Student: The target has a single tryptophan, near the end of its chain. How does it fit into the binding site?

Tutor: It is among the mostly greasy side chains that meet the third binding loop, CDR3, of a nanobody. The target is UPF0235 protein H7210_12540 from a Phycisphaerales bacterium. All structures and binding effects here are inferred by computation, and none is observed experimentally.

Student: The target sequence is: MSIASQDKTSEAPATLIAVKAVPGAKRDEVVGRLGERLKVRISAPPEDGKANKAICELLARELGVRARDVEVVRGHSSAEKTLRVMGVQAIDIENKWPQ

The starting nanobody, numbered sequentially along its chain, is: QVQLQESGGGLVQAGGSLRLSCAASGSYSDDAAWTWYRQAPGKQREWVATMFDEDSIRYASSVEGRFTLSRDNAKNTVYLQMNSLKPEDTAVYYCNLNFSFKDYWGQGTQVTVSS

Predicted starting complex, target first:
């Protein structure tokens, strides 16, 4: 078995995105950047993984990656969450949502 | 402002070991990820290992089983223990600290593995 061709999912760099989730919206949307966080509005309930799934799907659409490429890694039960995004670099995030 | 300082590089014979350190000064998020990259002359920078937290550490396949990433929170320092070193591990090793829009890099430390 050759390792000359890197396995994309295990060898790809990832970046972190901090979010602040605001529940109760009519639709999911990125509101904007607030300091180190993206403020997002989510229609799904804040508990039971539904909001987390919706946040991952929202960011995947915004960043042009698949939903499976976005994972909540911290703050599962908190409005302040940290997401890991595969296949995206910090500069791409800065360009997408500048201060 | 965060500043990163790598240390622990040097010359070592193949099969030997080195321990790299990356010390952070300044204020950064507890959620920040620590990453080591390396770059050999004439090659692109290559990902080596990332610590998201002590229970979530990932390694490039070329170093897995030989390199171990660890952290000393009291000293704001991460370590890369490099065992069973090979000539192809020769590179400048860079430390990176990232949280969301904050992305910091060290100046690098040279590792040279002689055959």
């Amino acid at each position: 078995m050759s390792i000359a061709s890197q396995d994309k999912t295990s060898e790809a760099p990832a970046t972190l995105i901090a979010v602040k989730a605001v529940p109760g919206a009519k639709r999911d949307e990125v509101v904007g950047r607030l300091g180190e966080r993206l403020k997002v509005r989510i229609s799904a309930p804040p508990e039971d993984g539904k909001a987390n799934k919706a946040i991952c799907e929202l960011l995947a659409r915004e960043l042009g990656v698949r939903a499976r490429d976005v994972e909540v890694v911290r703050g599962h039960s908190s409005a302040e969450k940290t997401l890991r995004v595969m296949g995206v670099q910090a500069i791409d995030i800065e360009n997408k949502w500048p201060q | 402002q965060v500043q990163l300082q790598e240390s622990g590089g040097g010359l070592v014979q193949a099969g030997g070991s080195l321990r790299l350190s990356c010390a952070a000064s300044g204020s950064y998020s507890d959620d920040a990820a620590w990453t080591w990259y390396r770059q050999a002359p004439g090659k692109q920078r290559e990902w080596v290992a990332t610590m998201f937290d002590e229970d979530s550490i990932r390694y490039a396949s070329s170093v897995e089983g030989r390199f171990t990433l660890s952290r000393d929170n009291a000293k704001n320092t991460v370590y890369l223990q490099m065992n069973s070193l090979k000539p192809e591990d020769t590179a400048v090793y860079y430390c990176n600290l990232n949280f969301s829009f904050k992305d910091y890099w060290g100046q690098g430390t040279q590792v040279t593995v002689s055959s």

The first candidate swaps the binder's Phe99→His, in CDR3. How does it compare with this baseline?

Tutor: It ranks lower. Phe99 rests against the target's Ala18, and with histidine no reliable binding arrangement emerges. A more polar ring may be a poorer partner for alanine's methyl group.

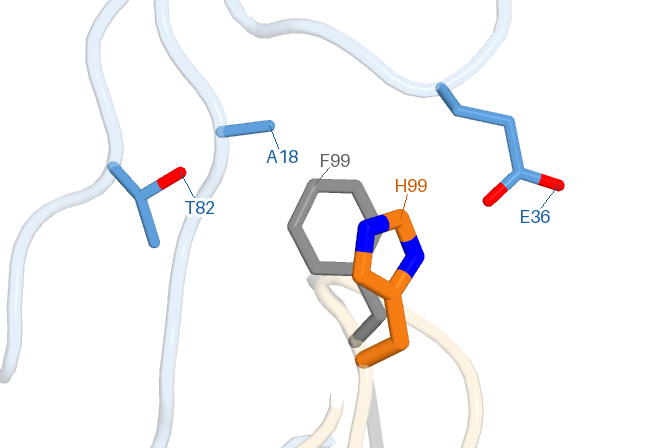
Phe99→His near the target's Ala18, Glu36 and Thr82, with the old side chain gray, the new one orange and target residues blue. Here and below, any dashes link polar atoms that lie close in one sampled model; some don't hold up in repeat predictions, and the text doesn't count them.

Student: What about Ser100→Ile, next door?

Tutor: That is predicted to destabilize the complex. Ser100 pairs its backbone with the target's Leu16, nestles against Ile17 and Ala18, and hydrogen-bonds to the backbones of Ala18 and Glu36. Isoleucine, whose placement is uncertain, adds bulk and has no hydroxyl to offer.

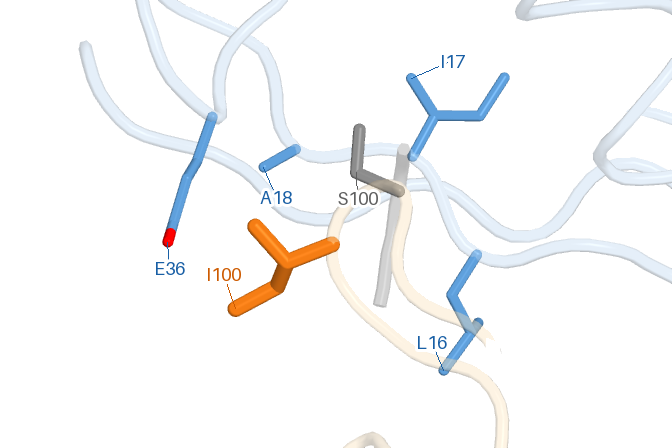
Ser100→Ile beside the target's Leu16, Ile17, Ala18 and Glu36.

Student: And Ser29→Tyr in CDR1, with Asn98→Asp and Lys102→Asp in CDR3?

Tutor: This candidate ranks far lower. In the baseline, Ser29 has no lasting contact, Asn98 hydrogen-bonds to the target's Thr15, and Lys102 lies against its Glu36. The variant has no dependable pose. Putting an acid beside Glu36 could cause repulsion, but the three swaps cannot be separated.

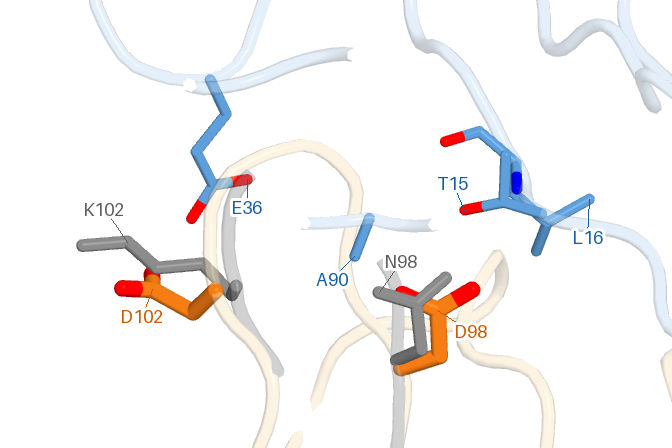
Asn98→Asp and Lys102→Asp overlaid on the baseline pose, near the target's Thr15, Leu16 and Glu36.

Student: How does Ser100→Arg fare?

Tutor: It ranks lower, and the prediction settles on no clear pose. Arginine can donate hydrogen bonds, but it is probably too long for serine's close fit against the target backbone.

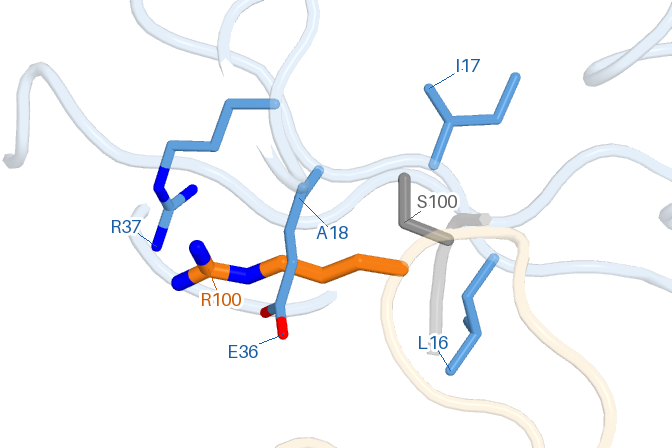
Ser100→Arg overlaid on the baseline pose, by the target's Leu16, Ile17, Ala18 and Glu36.

Student: What does Asn98→Gln do?

Tutor: It is predicted to stabilize the complex greatly, and becomes the baseline. Asparagine's hydrogen bond to the target's Thr15 gives way to packing against Thr15 and Leu16, plus a hydrogen bond to the Leu16 backbone. The extra methylene seems to give the amide the reach it needs. The binder's framework Trp47 also picks up contact with the target's Ala12.

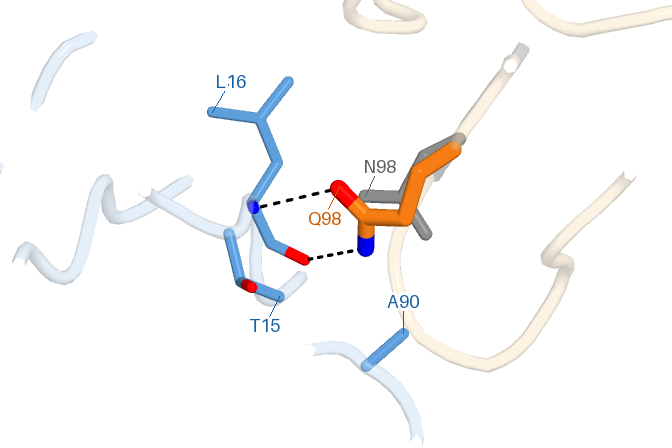
Asn98→Gln with the target's Thr15, Leu16 and Ala90.

Student: Suppose we combine Ser56→Gln in CDR2 with Gln98→Ile and Phe101→Lys in CDR3.

Tutor: The result ranks much lower, with no trustworthy pose. Ser56 hydrogen-bonds to the target's Arg84 in the baseline, while Phe101 sits among its Arg33, Glu36, Ile93, Glu94 and Trp97, that lone tryptophan. Isoleucine removes the amide at 98, and lysine brings charge to a partly greasy pocket. Any of the swaps could contribute.

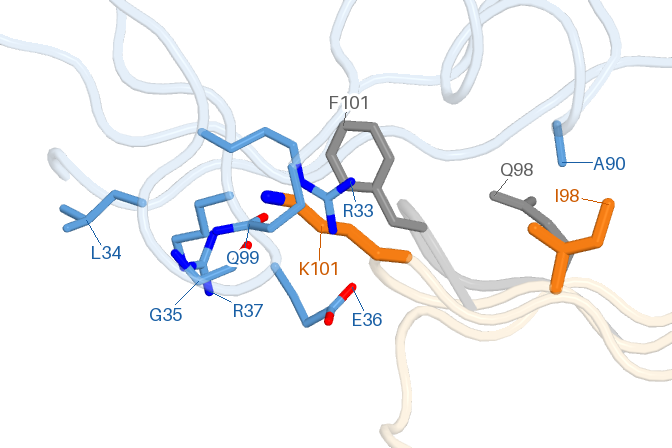
Phe101→Lys and Gln98→Ile overlaid on the baseline pose, near the target's Arg33, Glu36 and Ala90.

Student: What about Phe52→Leu, in CDR2?

Tutor: A large destabilization is predicted. Phe52 covers the target's Ala14, Leu16 and Arg84, whereas the leucine variant cannot be placed with confidence. Leucine has neither a flat ring to lay against arginine nor a charge to attract it, which may explain the drop.

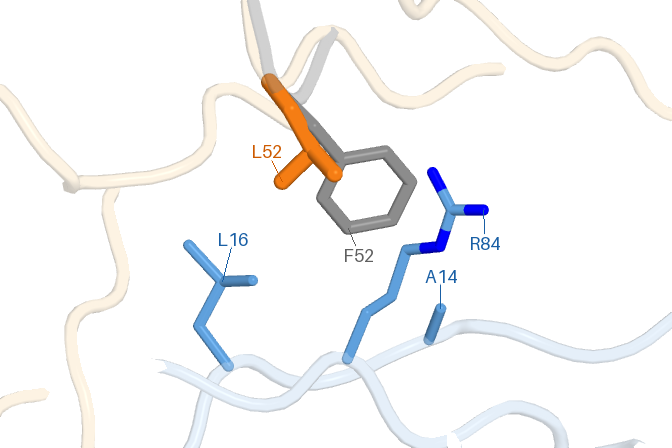
Phe52→Leu overlaid on the baseline pose, with the target's Ala14, Leu16 and Arg84.

Student: And Phe101→Leu?

Tutor: It ranks far lower, and its binding mode is unresolved. Leucine is hydrophobic too, so greasiness alone appears insufficient. The broad ring probably spans the space among the target's Arg33, Ile93 and Trp97 as a smaller, branched chain cannot.

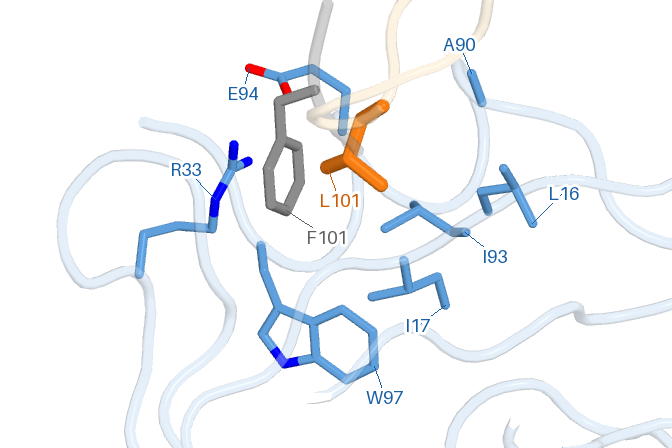
Phe101→Leu among the target's Arg33, Ile93, Glu94 and Trp97.

Student: How does Phe52→Glu compare?

Tutor: This one ranks higher and is the new baseline. Glutamate gives up the target's Ala14 but still lies against Leu16 and Arg84, adding a salt bridge to Arg84 and a backbone hydrogen bond to Arg74. The charge pairing plausibly outweighs some costs: the binder's Arg58 loses its bond to the Ala12 backbone and sits near the similarly charged Arg84, and its Ser61 loses a backbone bond to the target's Glu11.

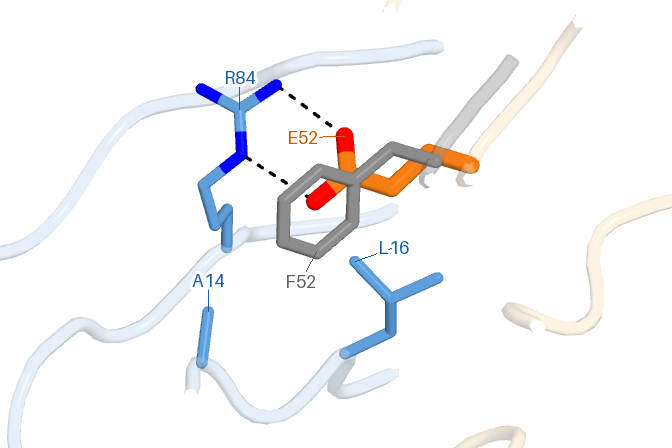
Phe52→Glu with the target's Ala14, Leu16 and Arg84.

Student: What happens with Ala33→Val in CDR1, together with Gln98→Met and Phe101→Leu?

Tutor: They are predicted to destabilize the complex severely, leaving no convincing pose. Ala33 and Gln98 both touch the target's Leu16 in the baseline; valine adds bulk there, and methionine lacks the amide. But Phe101→Leu is costly by itself, so we learn little about the other two.

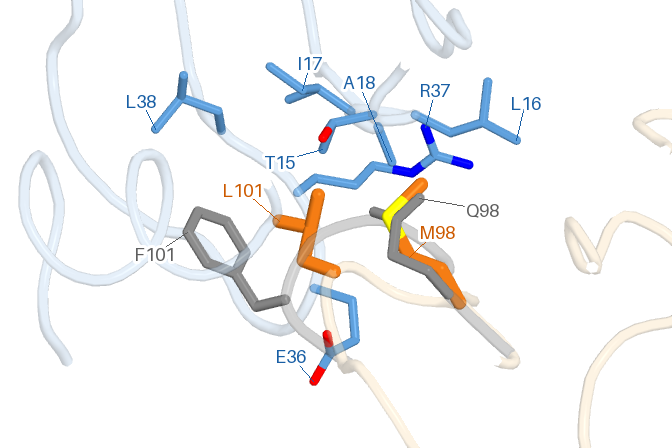
Phe101→Leu and Gln98→Met overlaid on the baseline pose, near the target's Thr15, Leu16, Glu36 and Leu38.

Student: Take Ser29→Phe and Trp34→Met in CDR1, plus Lys102→Ser.

Tutor: Together they rank higher, so all three enter the baseline. Positions 29 and 34 make no sustained target contact before or after. At 102, a salt bridge with the target's Glu36 is replaced by hydrogen bonds to it from serine's backbone and side chain. The binder's Tyr28 now touches and hydrogen-bonds to Glu36 too, and Ser61 regains its backbone bond to Glu11. Meanwhile, the binder's Asp31 loses its salt bridge with the target's Arg74, and Phe99 leaves Leu16. The network around Glu36 may be the gain, though no single swap can take credit.

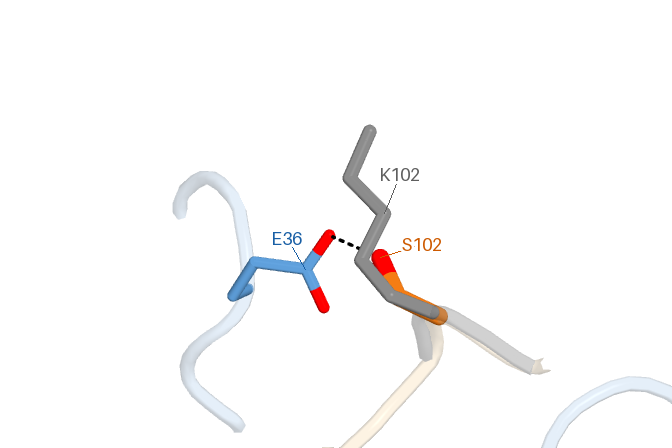
Lys102→Ser beside the target's Glu36.

Student: What about Gln98→Asp?

Tutor: It ranks far below the baseline, with no reliable pose. Aspartate is shorter and cannot donate a hydrogen bond as the amide does, so it probably fails to reproduce glutamine's fit against the target's Thr15 and Leu16.

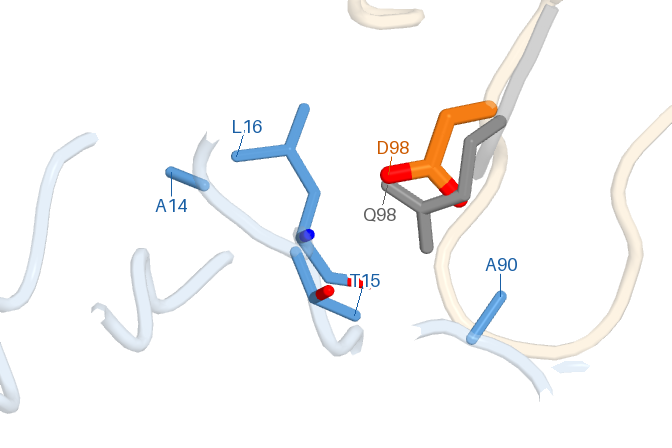
Gln98→Asp overlaid on the baseline pose, by the target's Ala14, Thr15 and Leu16.

Student: And Asp30→Ser in CDR1, with Glu52→Phe and Asp53→Ser in CDR2?

Tutor: That combination ranks lower. Asp30 only grazes the target's Arg74, Asp53 has no steady partner, and neither serine finds one. Phe52 covers the target's Ala14, Thr15, Leu16 and Arg84 but forfeits the salt bridge. The binder's Gln98 trades its bond to the Leu16 backbone for bonds to Thr15 and Gln89, while its Asp31 recovers the salt bridge with Arg74. The result agrees with a preference for glutamate at 52, without isolating it.

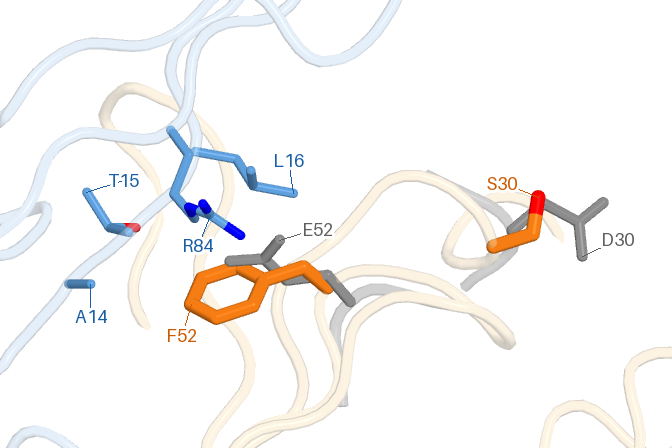
Glu52→Phe and Asp30→Ser, with the target's Ala14, Thr15, Leu16 and Arg84.

Student: How does Phe101→Gln do?

Tutor: It is predicted to destabilize the complex sharply. Phenylalanine fills the pocket lined by the target's Leu38, Ile93 and Trp97, and bonds to Glu36 through its backbone. With glutamine, the nanobody adopts a different pose, where this residue merely brushes the target's Ser77, Ser78 and Glu80. That suggests the ring anchors the whole arrangement.

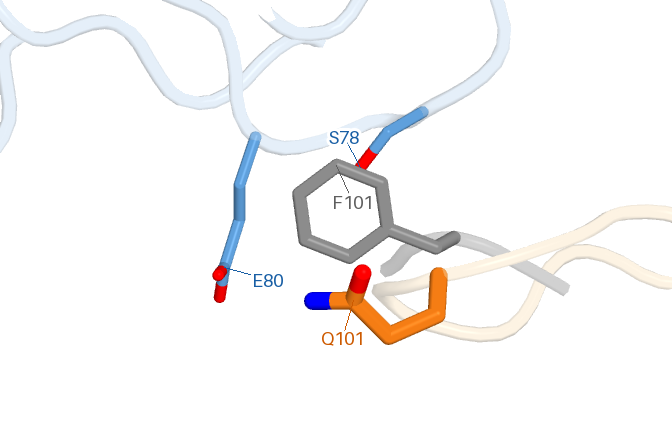
Phe101→Gln near the target's Ser78 and Glu80, with the old binder overlaid on the new pose.

Student: What about Arg58→Gly in CDR2, with Ser100→Lys and Ser102→Gly?

Tutor: The candidate ranks much lower, and its pose is uncertain. It removes a positive charge near the target's Arg84, but also the hydroxyl at 102 that bonds to Glu36, and it puts a long chain in Ser100's snug spot. Crowding at 100 would fit the earlier swaps there, although glycines may also loosen the loops.

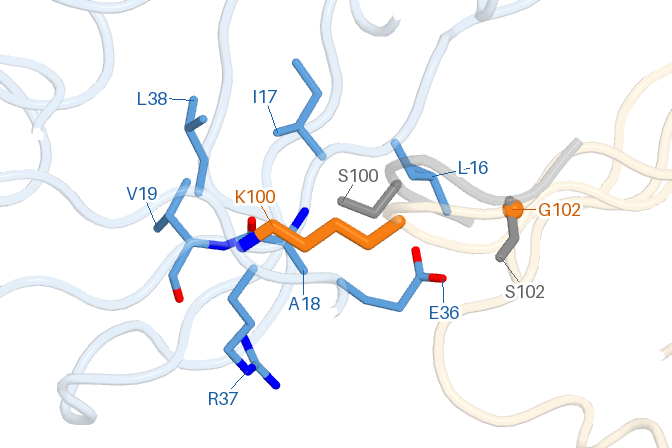
Ser100→Lys and Ser102→Gly overlaid on the baseline pose, near the target's Leu16, Ile17, Ala18 and Glu36.

Student: And Ser100→Thr?

Tutor: It ranks far lower. Threonine keeps serine's hydrogen bonds and its contact with the target's Ile17, but no longer packs against Ala18 or Glu36. The binder's Phe101 loses touch with the target's Glu94 and Trp97, and Tyr28 loses its bond to Glu36. New links from the binder's Asp53 to Arg74 and Arg58 to Ala12 do not make up for this. One added methyl seems enough to disturb the neighboring ring's fit.

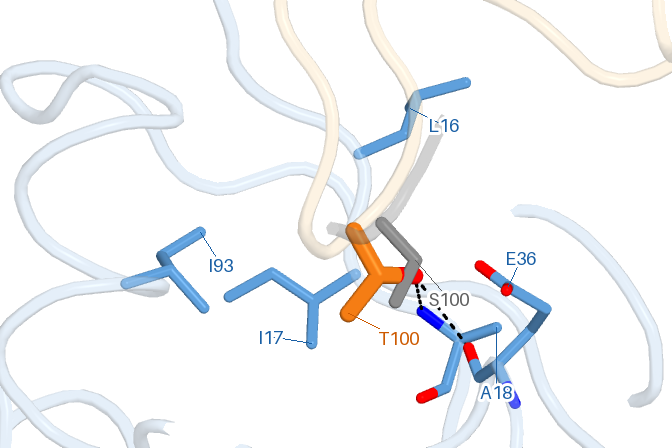
Ser100→Thr with the target's Leu16, Ile17, Ala18, Glu36 and Ile93.

Student: What does Ser100→Tyr give?

Tutor: A large predicted destabilization, with no well-defined pose. Tyrosine carries its hydroxyl at the far end of a bulky ring, presumably unable to reach the target backbone at Ala18 and Glu36 as serine does.

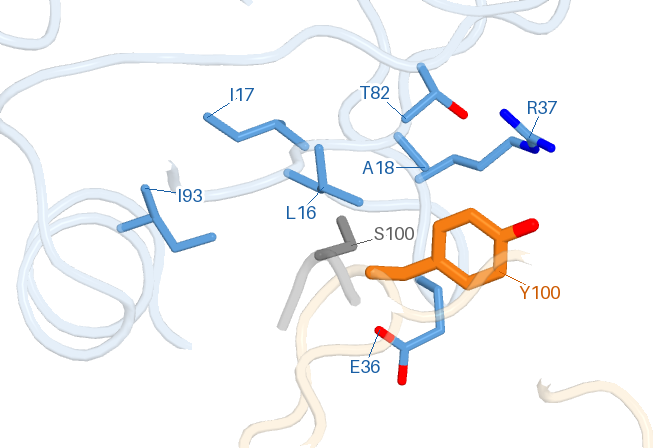
Ser100→Tyr overlaid on the baseline pose, by the target's Leu16, Ile17, Ala18 and Glu36.

Student: And Ser56→Tyr?

Tutor: It is predicted to stabilize the complex, and is carried forward. Serine's hydrogen bond to the target's Arg84 is replaced by packing against it, and aromatic rings often pair well with arginine's flat, charged group. The binder's Arg58 also loses its close approach to Arg84 and bonds to the target's Ala12 backbone again, which may ease repulsion.

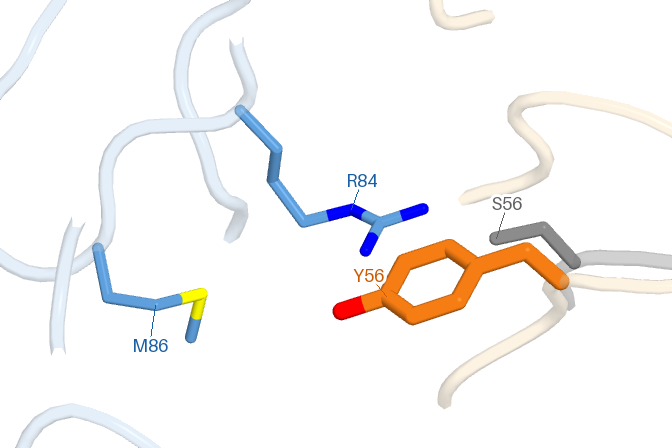
Ser56→Tyr with the target's Arg84 and Met86.

Student: Which design is best overall?

Tutor: That one, carrying Ser29→Phe, Trp34→Met, Phe52→Glu, Ser56→Tyr, Asn98→Gln and Lys102→Ser. It ranks far higher than the start, and its interface is confidently predicted.

Its sequence is: QVQLQESGGGLVQAGGSLRLSCAASGSYFDDAAMTWYRQAPGKQREWVATMEDEDYIRYASSVEGRFTLSRDNAKNTVYLQMNSLKPEDTAVYYCNLQFSFSDYWGQGTQVTVSS

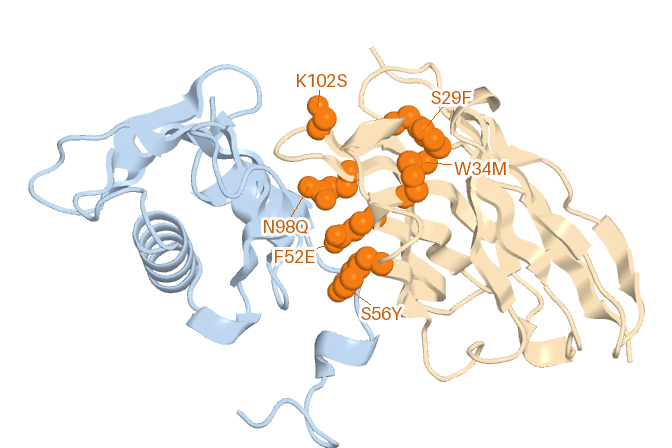
The whole final complex, with the target pale blue, the binder pale orange and side chains that differ from the start as orange spheres.

Student: So what does this target want from a binder?

Tutor: The predictions favor a CDR3 fitted closely to the target's strand from Thr15 to Ala18. On the binder, that means glutamine at 98 to reach the Leu16 backbone, phenylalanine at 99 against Ala18, a small serine at 100, and phenylalanine at 101 in the pocket by Leu38, Ile93 and Trp97.

Around that core, they favor glutamate at 52 and tyrosine at 56 to engage the target's Arg84. The binder's Tyr28 and Ser102 supply hydrogen bonds to Glu36, though the evidence for them comes from a combined change, and its framework Trp47 and Ser61 meet the target's loop around Glu11.

The predictions argue against aspartate at 98, histidine at 99, leucine at 52, giving up the ring at 101, and enlarging Ser100, even by a methyl group.